The surface this antibody covers is largely helical, with acidic side chains lying beside hydrophobic ones. It belongs to a HigA family addiction module antitoxin from Propionibacteriaceae.

Target: MTTLGATVAAPIHPGEILMEELLIPLGISQRRLSVATGLSLQEISELVHCKCRITSDLAHRLAAYFGTSDQFWFDLQDSYDLESAEAACLC

Starting antibody Fv: VH: QVQLVESGGGVVQPGRSLRLSCAASGFSREIYQMHWVRQTPDRGLEWVAIIDWIINEAFYADSVKGRFTISRDNYKNTLYLQMNSLRAEDTAVYFCARLEVYSRGGPEGGYWGQGTLVTVSS VL: DIQMTQSPSTLSASVGDRVTITCRASQSVKNYLAWYQQKPGKAPKLLIYKASNLATGVPSRFSGSGSGTEFTLTISGLQPDDFVTYYCLQIIGGTTFGQGTKVEIK

Here is the predicted structure of the unmutated complex.
């Protein structure tokens, strides 16, 4: 938690982490992810375009596929929420 | 400030081993993957290896598979490259790097160290 | 497995010239393509990300275009500091650099 708020990088949404750290470098298409996780293509598209939050169902399915904990995904969401609130406080 | 500092380079004979280190500091966010990239004196850039610690997997260029191992220290932001059975063609400057292609980049673009020279010769 | 073919390997030009450098991918990399600049003895510096976006602090004389398999870096009005080497990079399903283009003063 930052009390200064003087310099803020743009927040990183969990969907950006999914896309840049996992899908792109591993060559996993959104369609392949959809088949493997049971998430619809629309749900995946909303996540990678940063239009939705990490829910319990999303966290569980992504964790099962990638071998992470559910908490990994919740922590990414929490960090995004915190950083977004700090950016809003600059003025 | 973000800093990546490589060390461990030197002159070695063919067939010997070296371990390179990359100390990372100044990141305001968690780092989830890092690369080793090398550059020969008369050639361009060649990717060597990646470690992705979201999934705890490593991947290697064909030219180094079975000889090189990328790893990290779980307690520190330190990346390693263990290079075994070194050959003359492994002579290069070795960089640790966080490569950026899809998302935002800073003024320096991605994050690269200054490099450490490895020379493999008789 | 994606090969990046960069051309030309060497380019001679004068200060003020407009030059173009191309990269061709062996299969589609969509827009997951970056351009890097490397001065002698220095680490590479990001110029362009996502095929066409200027990285922070990069002069507007640099621009990128293309998608899929064909990409172009354009430098409009070459400056003395621009006579260095340029690389393209893709990271979809692996990591592959082009072989580089050295821009030399004529």
């Amino acid at each position: 938690m930052t009390t200064l708020g003087a310099t803020v990088a743009a927040p990183i949404h969990p969907g950006e982490i999914l896309m840049e750290e996992l899908l792109i470098p591993l060559g996993i298409s959104q369609r392949r992810l959809s088949v493997a996780t049971g998430l619809s293509l629309q749900e995946i598209s909303e996540l990678v375009h940063c239009k939705c939050r990490i829910t319990s169902d999303l966290a569980h399915r992504l964790a099962a596929y990638f071998g992470t904990s559910d908490q990994f995904w919740f922590d990414l969401q929490d960090s995004y929420d915190l950083e977004s609130a700090e950016a809003a406080c600059l003025c | 400030q973000v800093q990546l500092v490589e060390s461990g380079g030197g002159v070695v004979q063919p067939g010997r081993s070296l371990r390179l280190s990359c100390a990372a500091s100044g990141f305001s966010r968690e780092i989830y993957q890092m690369h080793w990239v090398r550059q020969t004196p008369d050639r361009g850039l060649e990717w060597v290896a990646i470690i992705d610690w979201i999934i705890n997997e490593a991947f290697y260029a064909d030219s180094v598979k079975g000889r090189f191992t990328i790893s990290r220290d779980n307690y520190k932001n330190t990346l390693y490259l263990q290079m075994n059975s070194l050959r003359a063609e492994d002579t290069a400057v070795y960089f640790c790097a966080r490569l950026e292609v899809y998302s935002r980049g800073g003024p320096e673009g991605g994050y690269w160290g200054q490099g450490t020279l490895v020379t493999v010769s008789s | 497995d994606i090969q990046m073919t960069q051309s030309p390997s060497t380019l001679s030009a004068s200060v003020g010239d407009r030059v173009t450098i191309t990269c061709r991918a062996s299969q589609s990399v969509k827009n997951y393509l970056a351009w890097y600049q490397q001065k002698p003895g220095k680490a590479p510096k990001l110029l362009i990300y996502k095929a066409s976006n200027l990285a922070t602090g990069v002069p507007s004389r640099f621009s990128g275009s293309g998608s899929g398999t064909e990409f172009t870096l354009t430098i409009s009005g070459l400056q003395p500091d621009d006579f260095v080497t340029y690389y393209c990079l893709q990271i979809i399903g692996g990591t592959t650099f082009g072989q580089g283009t050295k821009v030399e003063i004529k």

All structures and binding effects here are computed, so however plausible, they remain unmeasured predictions. Antibody residues are marked heavy or light and numbered sequentially along each chain. Each variant is built on, and compared with, the incumbent, the best design so far.

## Variant 1: heavy 32

Q: What does phenylalanine in place of heavy Tyr32, in CDR-H1, do?

A: It is predicted to impair binding. The tyrosine rests against target Ile17 and Glu21, while the variant has no reliable pose. The swap removes only a hydroxyl, which may suit this partly polar spot.

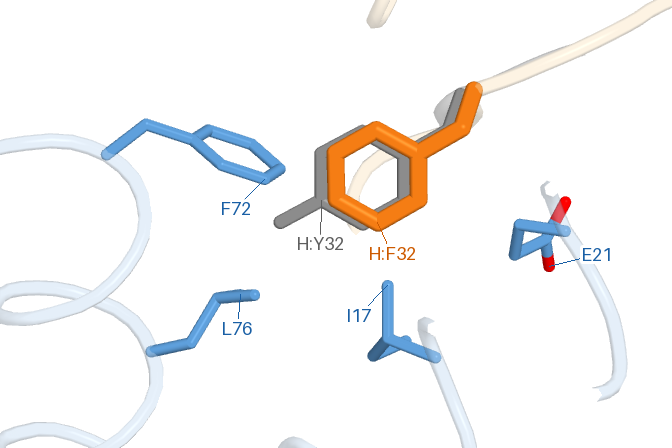
Phenylalanine in place of heavy Tyr32 near target Ile17 and Glu21, with the old side chain gray, the new one orange and target residues blue. Each close-up shows one of several predicted models, with close polar atoms joined by dashes; the description keeps to bonds found in a majority of the models.

## Variant 2: light 30

Q: How does arginine in place of light Lys30, in CDR-L1, fare?

A: The variant is much less likely to bind, by the model. The lysine makes no lasting contact and the swap keeps its charge, yet the complex becomes uncertain. The contacts offer no explanation.

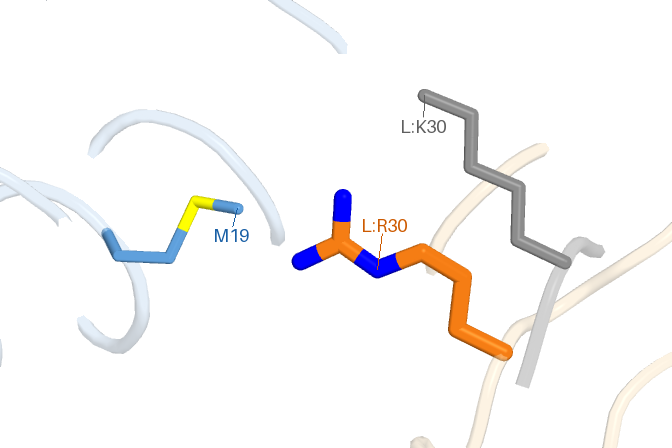
Arginine in place of light Lys30, near target Met19.

## Variant 3: heavy 29

Q: What about lysine in place of heavy Arg29, in CDR-H1?

A: This is expected to hurt badly. The arginine lies against target Ile12, and with lysine the model cannot place the antibody securely. Arginine's broad, flat tip may matter beyond its charge.

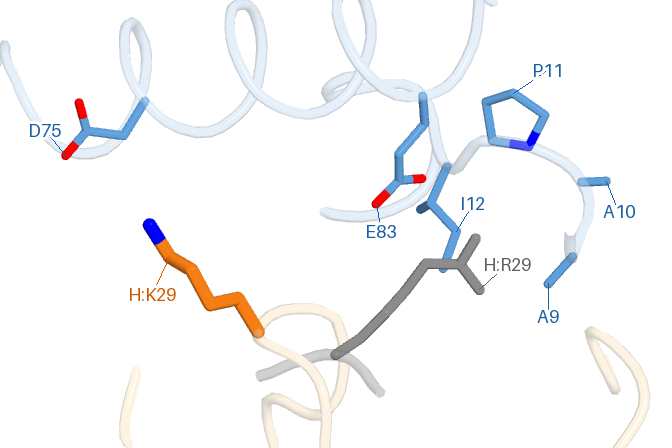
Lysine in place of heavy Arg29, overlaid on the earlier pose near target Ala10, Ile12 and Glu83.

## Variant 4: heavy 54 and 102

Q: What follows from valine in place of heavy Ile54 (CDR-H2) and aspartate in place of heavy Tyr102 (CDR-H3)?

A: The pair is predicted to be strongly deleterious. Ile54 meets target Glu21, Leu22 and Phe72, and Tyr102 meets target Met19, Glu20 and Ile24. No dependable pose remains. Both swaps shrink the packing surface, and aspartate may repel Glu20, but their effects cannot be separated here.

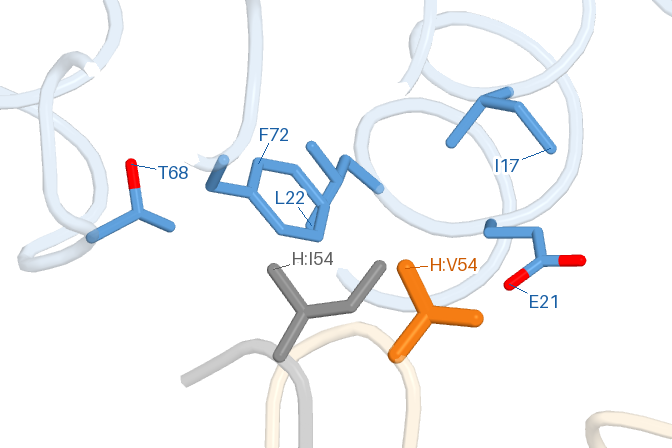
Valine in place of heavy Ile54, near target Glu21, Leu22 and Phe72.

## Variant 5: heavy 32 and 102

Q: And isoleucine in place of heavy Tyr32, with glycine in place of heavy Tyr102?

A: Predicted binding is greatly impaired, and the pose is unresolved. The rings that covered target Ile17 and Glu21, and Met19, Glu20 and Ile24, are gone. Either loss could be responsible.

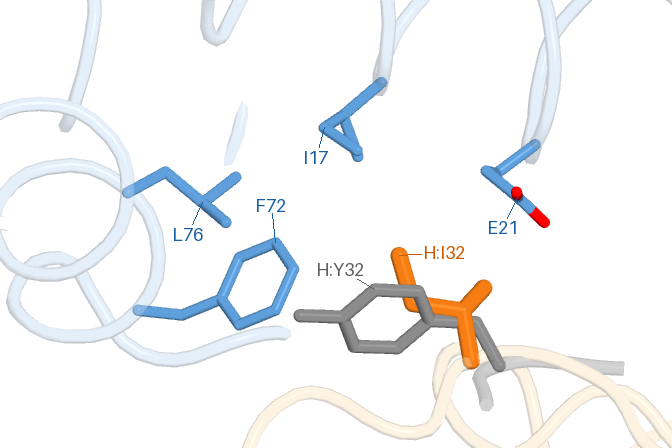
Isoleucine in place of heavy Tyr32, near target Ile17 and Glu21.

## Variant 6: heavy 105

Q: What does asparagine in place of heavy Gly105, in CDR-H3, do?

A: It is expected to hurt. The glycine has no steady partner on the target, so no lost contact explains the variant's uncertain placement. Perhaps the loop needs glycine's backbone freedom.

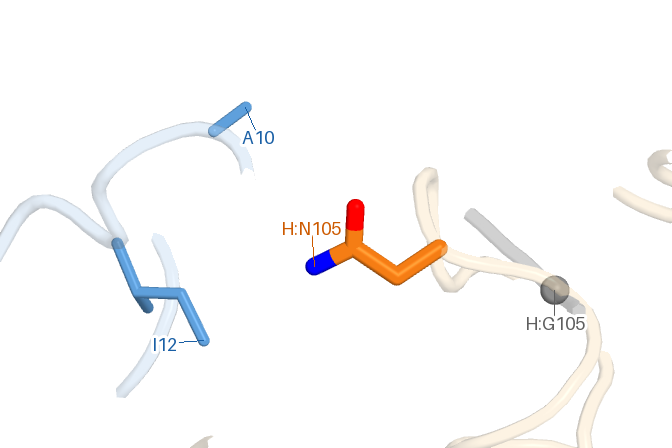
Asparagine in place of heavy Gly105, overlaid on the earlier pose near target Ala10 and Ile12.

## Variant 7: heavy 33

Q: How does methionine in place of heavy Gln33, in CDR-H1, fare?

A: By the model, binding becomes far less likely. The glutamine hydrogen-bonds to both the backbone and side chain of target Glu21. Methionine cannot replace those bonds, which may be why this variant has no convincing pose.

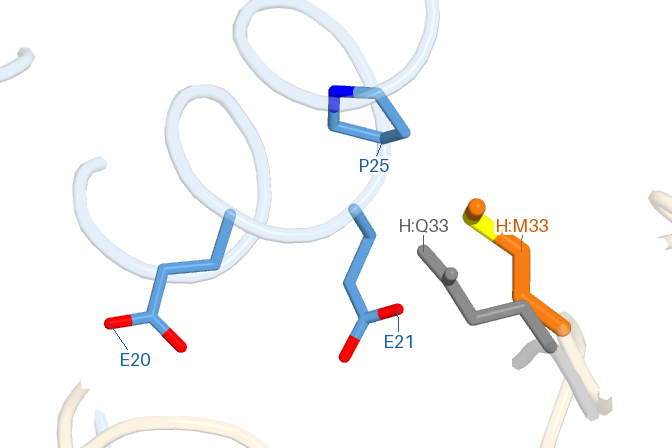
Methionine in place of heavy Gln33, overlaid on the earlier pose near target Glu21 and Pro25.

## Variant 8: heavy 102 and light 91

Q: What comes of aspartate in place of heavy Tyr102, with valine in place of light Ile91 (CDR-L3)?

A: Together they are predicted to impair binding severely. Both original residues press on target Ile24, and the variant cannot be placed with confidence. Less hydrophobic cover and an acid near target Glu20 are possible causes, though neither is tested alone.

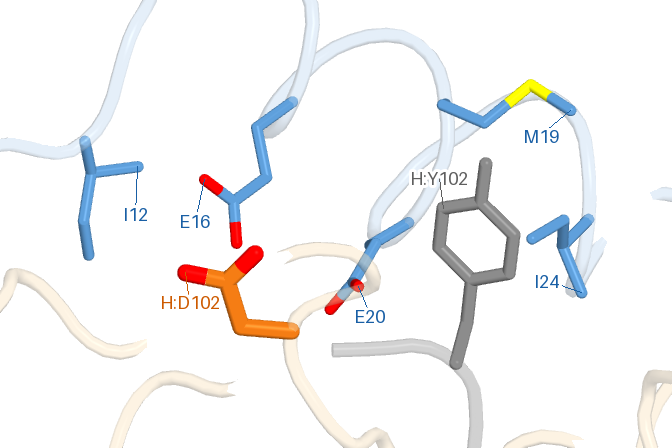
Aspartate in place of heavy Tyr102, overlaid on the earlier pose near target Met19, Glu20 and Ile24.

## Variant 9: heavy 104

Q: What about lysine in place of heavy Arg104, in CDR-H3?

A: The predicted effect is highly deleterious. The arginine forms a salt bridge with target Glu16. Lysine keeps the charge but yields no trustworthy pose, suggesting that reach or shape also counts.

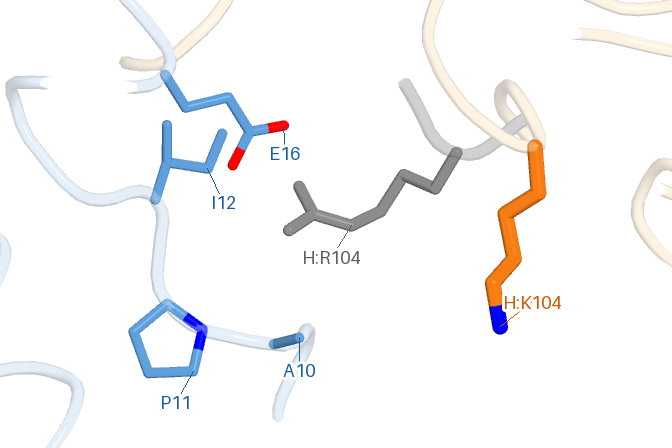
Lysine in place of heavy Arg104, overlaid on the earlier pose near target Ile12 and Glu16.

## Variant 10: heavy 59 and light 32

Q: How do proline in place of heavy Phe59 (CDR-H2) and leucine in place of light Tyr32 (CDR-L1) fare?

A: They are expected to hurt a great deal. Phe59 covers target Leu26, and light Tyr32 covers target Met19 and Ile24. Without these rings the pose is uncertain. Proline could also distort the backbone, but neither swap can be singled out.

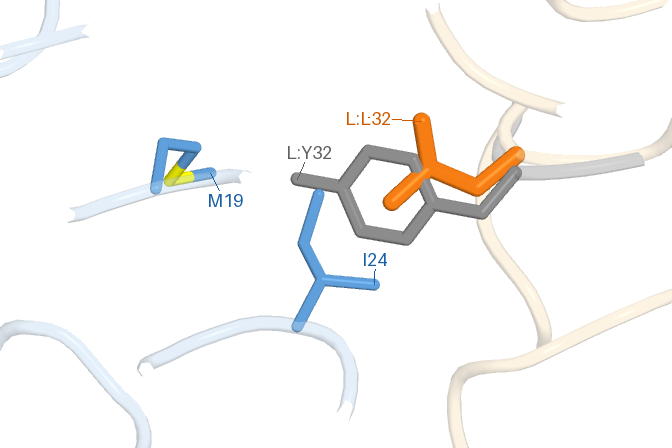
Leucine in place of light Tyr32, overlaid on the earlier pose near target Met19 and Ile24.

## Variant 11: heavy 100

Q: What does arginine in place of heavy Glu100, in CDR-H3, do?

A: It is predicted to improve binding greatly, and this variant becomes the incumbent. The glutamate sat close to target Glu20, acid against acid. Arginine removes that likely repulsion and packs against target Pro25.

Nearby contacts shift too. Heavy Tyr102 leaves target Ile24 and gains Ile12, Glu16 and Ile17. Heavy Gln33 loses its hydrogen bond to the target Glu21 side chain, and heavy Arg104 loses its salt bridge with target Glu16.

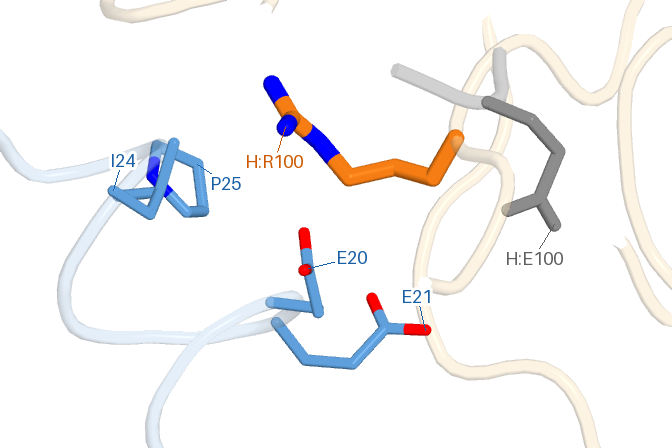
Arginine in place of heavy Glu100, near target Glu20 and Pro25.

## Variant 12: heavy 33 and light 30

Q: What happens with methionine in place of heavy Gln33 and arginine in place of light Lys30?

A: The pair is predicted to be beneficial, and both swaps join Arg100 in the new incumbent. Gln33 was by now only grazing target Glu21 and Pro25, whereas methionine settles against Pro25. Light Arg30 brushes target Ile24, where lysine had no steady contact.

Each swap alone was expected to hurt the starting design badly. With heavy Arg100 present, glutamine may have little hydrogen bonding left to lose, although the credit cannot be divided between the swaps.

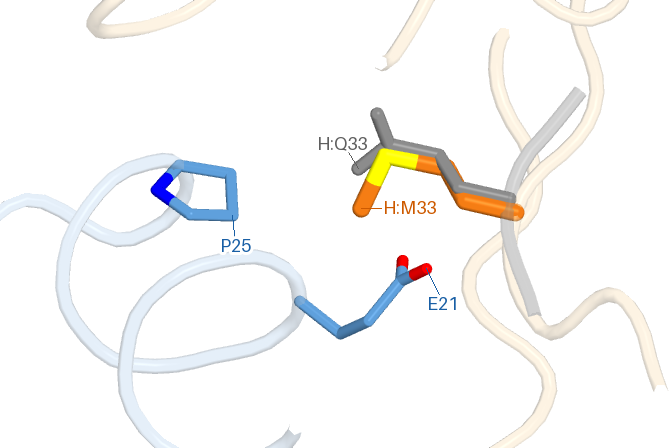
Methionine in place of heavy Gln33, near target Glu21 and Pro25.

## Variant 13: heavy 98

Q: How does histidine in place of heavy Arg98, in CDR-H3, fare?

A: The model makes it far less likely to bind. Histidine, shorter and mostly uncharged, drops the salt bridge to target Glu21, a likely anchor. Heavy Arg29 also loses a salt bridge to target Glu83, and heavy Ser103 and Arg104 lose backbone hydrogen bonds to target Glu16. A backbone bond gained between light Gly93 and target Ile24 does not appear to compensate.

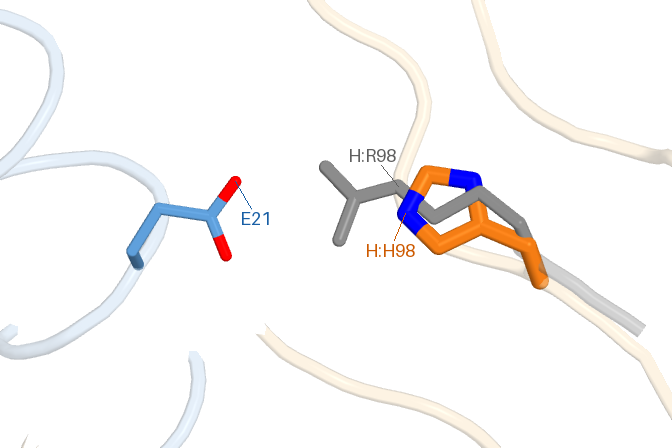
Histidine in place of heavy Arg98, near target Glu21.

## Variant 14: heavy 102 and 104

Q: What about phenylalanine in place of heavy Tyr102, with glycine in place of heavy Arg104?

A: A large impairment is predicted. Tyr102 spans target Ile12, Glu16, Ile17, Glu20 and Glu21, hydrogen-bonding to the last. Arg104 lies against target Glu16 and Cys50 and bonds to Glu16 through its backbone. The variant has no settled pose, which could reflect the missing hydroxyl, the missing arginine side chain or both.

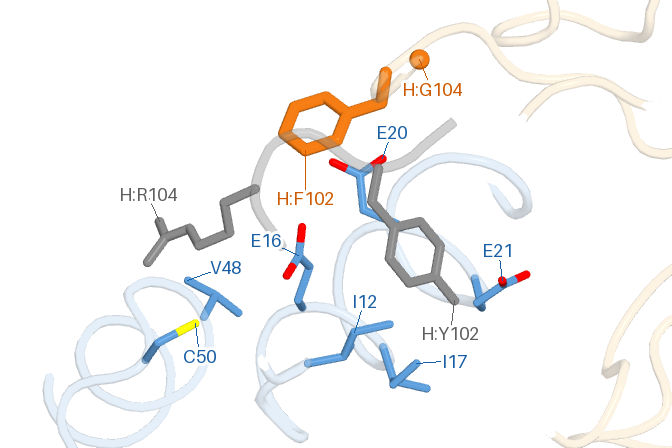
Phenylalanine in place of heavy Tyr102 and glycine in place of heavy Arg104, overlaid on the earlier pose near target Glu16, Glu21 and Cys50.

## Variant 15: heavy 54

Q: What does valine in place of heavy Ile54 do on its own?

A: It is predicted to be deleterious. Valine keeps the contacts with target Leu22 and Phe72 but no longer reaches Glu21. Isoleucine's extra carbon probably fills this site better.

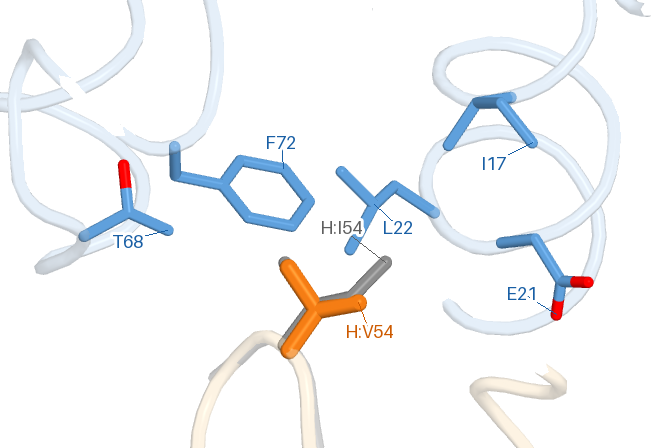
Valine in place of heavy Ile54, near target Glu21, Leu22 and Phe72.

## Variant 16: heavy 98 and light 32

Q: How do lysine in place of heavy Arg98 and lysine in place of light Tyr32 fare?

A: They are expected to hurt substantially. Heavy Lys98 fails to keep the salt bridge with target Glu21. Light Lys32 gains one with target Glu20, but gives up tyrosine's hydrogen bond to Glu20 and its packing on Glu20 and Ile24. Variant 13 makes the loss at heavy 98 a suspect, though either swap may contribute.

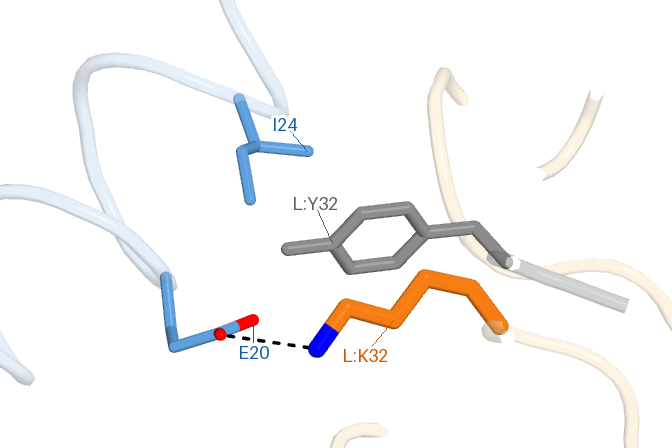
Lysine in place of light Tyr32, near target Glu20 and Ile24.

## What this target wants

The best design is variant 12, carrying heavy Met33, heavy Arg100 and light Arg30. It has a confidently modelled interface and is far more likely to bind than the start, by the model.

Final sequence: VH: QVQLVESGGGVVQPGRSLRLSCAASGFSREIYMMHWVRQTPDRGLEWVAIIDWIINEAFYADSVKGRFTISRDNYKNTLYLQMNSLRAEDTAVYFCARLRVYSRGGPEGGYWGQGTLVTVSS VL: DIQMTQSPSTLSASVGDRVTITCRASQSVRNYLAWYQQKPGKAPKLLIYKASNLATGVPSRFSGSGSGTEFTLTISGLQPDDFVTYYCLQIIGGTTFGQGTKVEIK

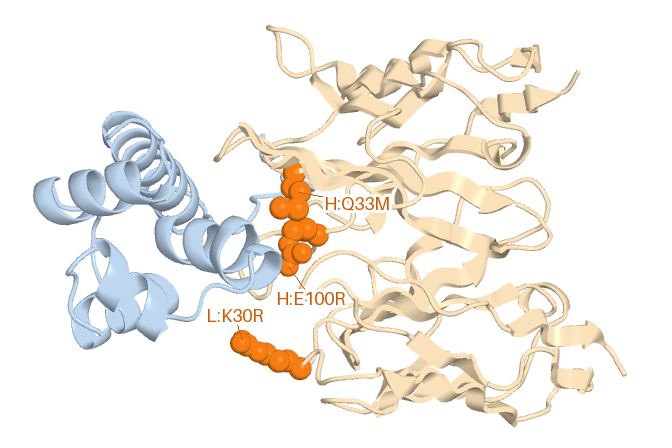
The final complex, with the target pale blue, the antibody pale orange and the side chains that differ from the start as orange spheres.

The predictions favor positive and hydrogen-bonding groups facing the target's acids. Heavy Arg98 pairs with target Glu21, heavy Arg29 with Glu83, and light Lys50 with Glu20. Heavy Arg100 bonds to the backbone of Glu20, while heavy Ser103 and Arg104 hold Glu16 through their backbones.

They also favor full-sized side chains for packing. Tyrosines at heavy 32, heavy 102 and light 32 suit the mixed polar and hydrophobic surface. Heavy Ile54, Ile55 and Phe59 cover target Leu22, Leu26, Phe66 and Phe72, and heavy Met33 suits target Pro25 in the company of heavy Arg100 and light Arg30.

The predictions argue against an acid near target Glu20, trimming the packing residues, replacing heavy Gly105 with asparagine, and treating lysine as equal to arginine. A swap's predicted effect can also depend on which other swaps accompany it.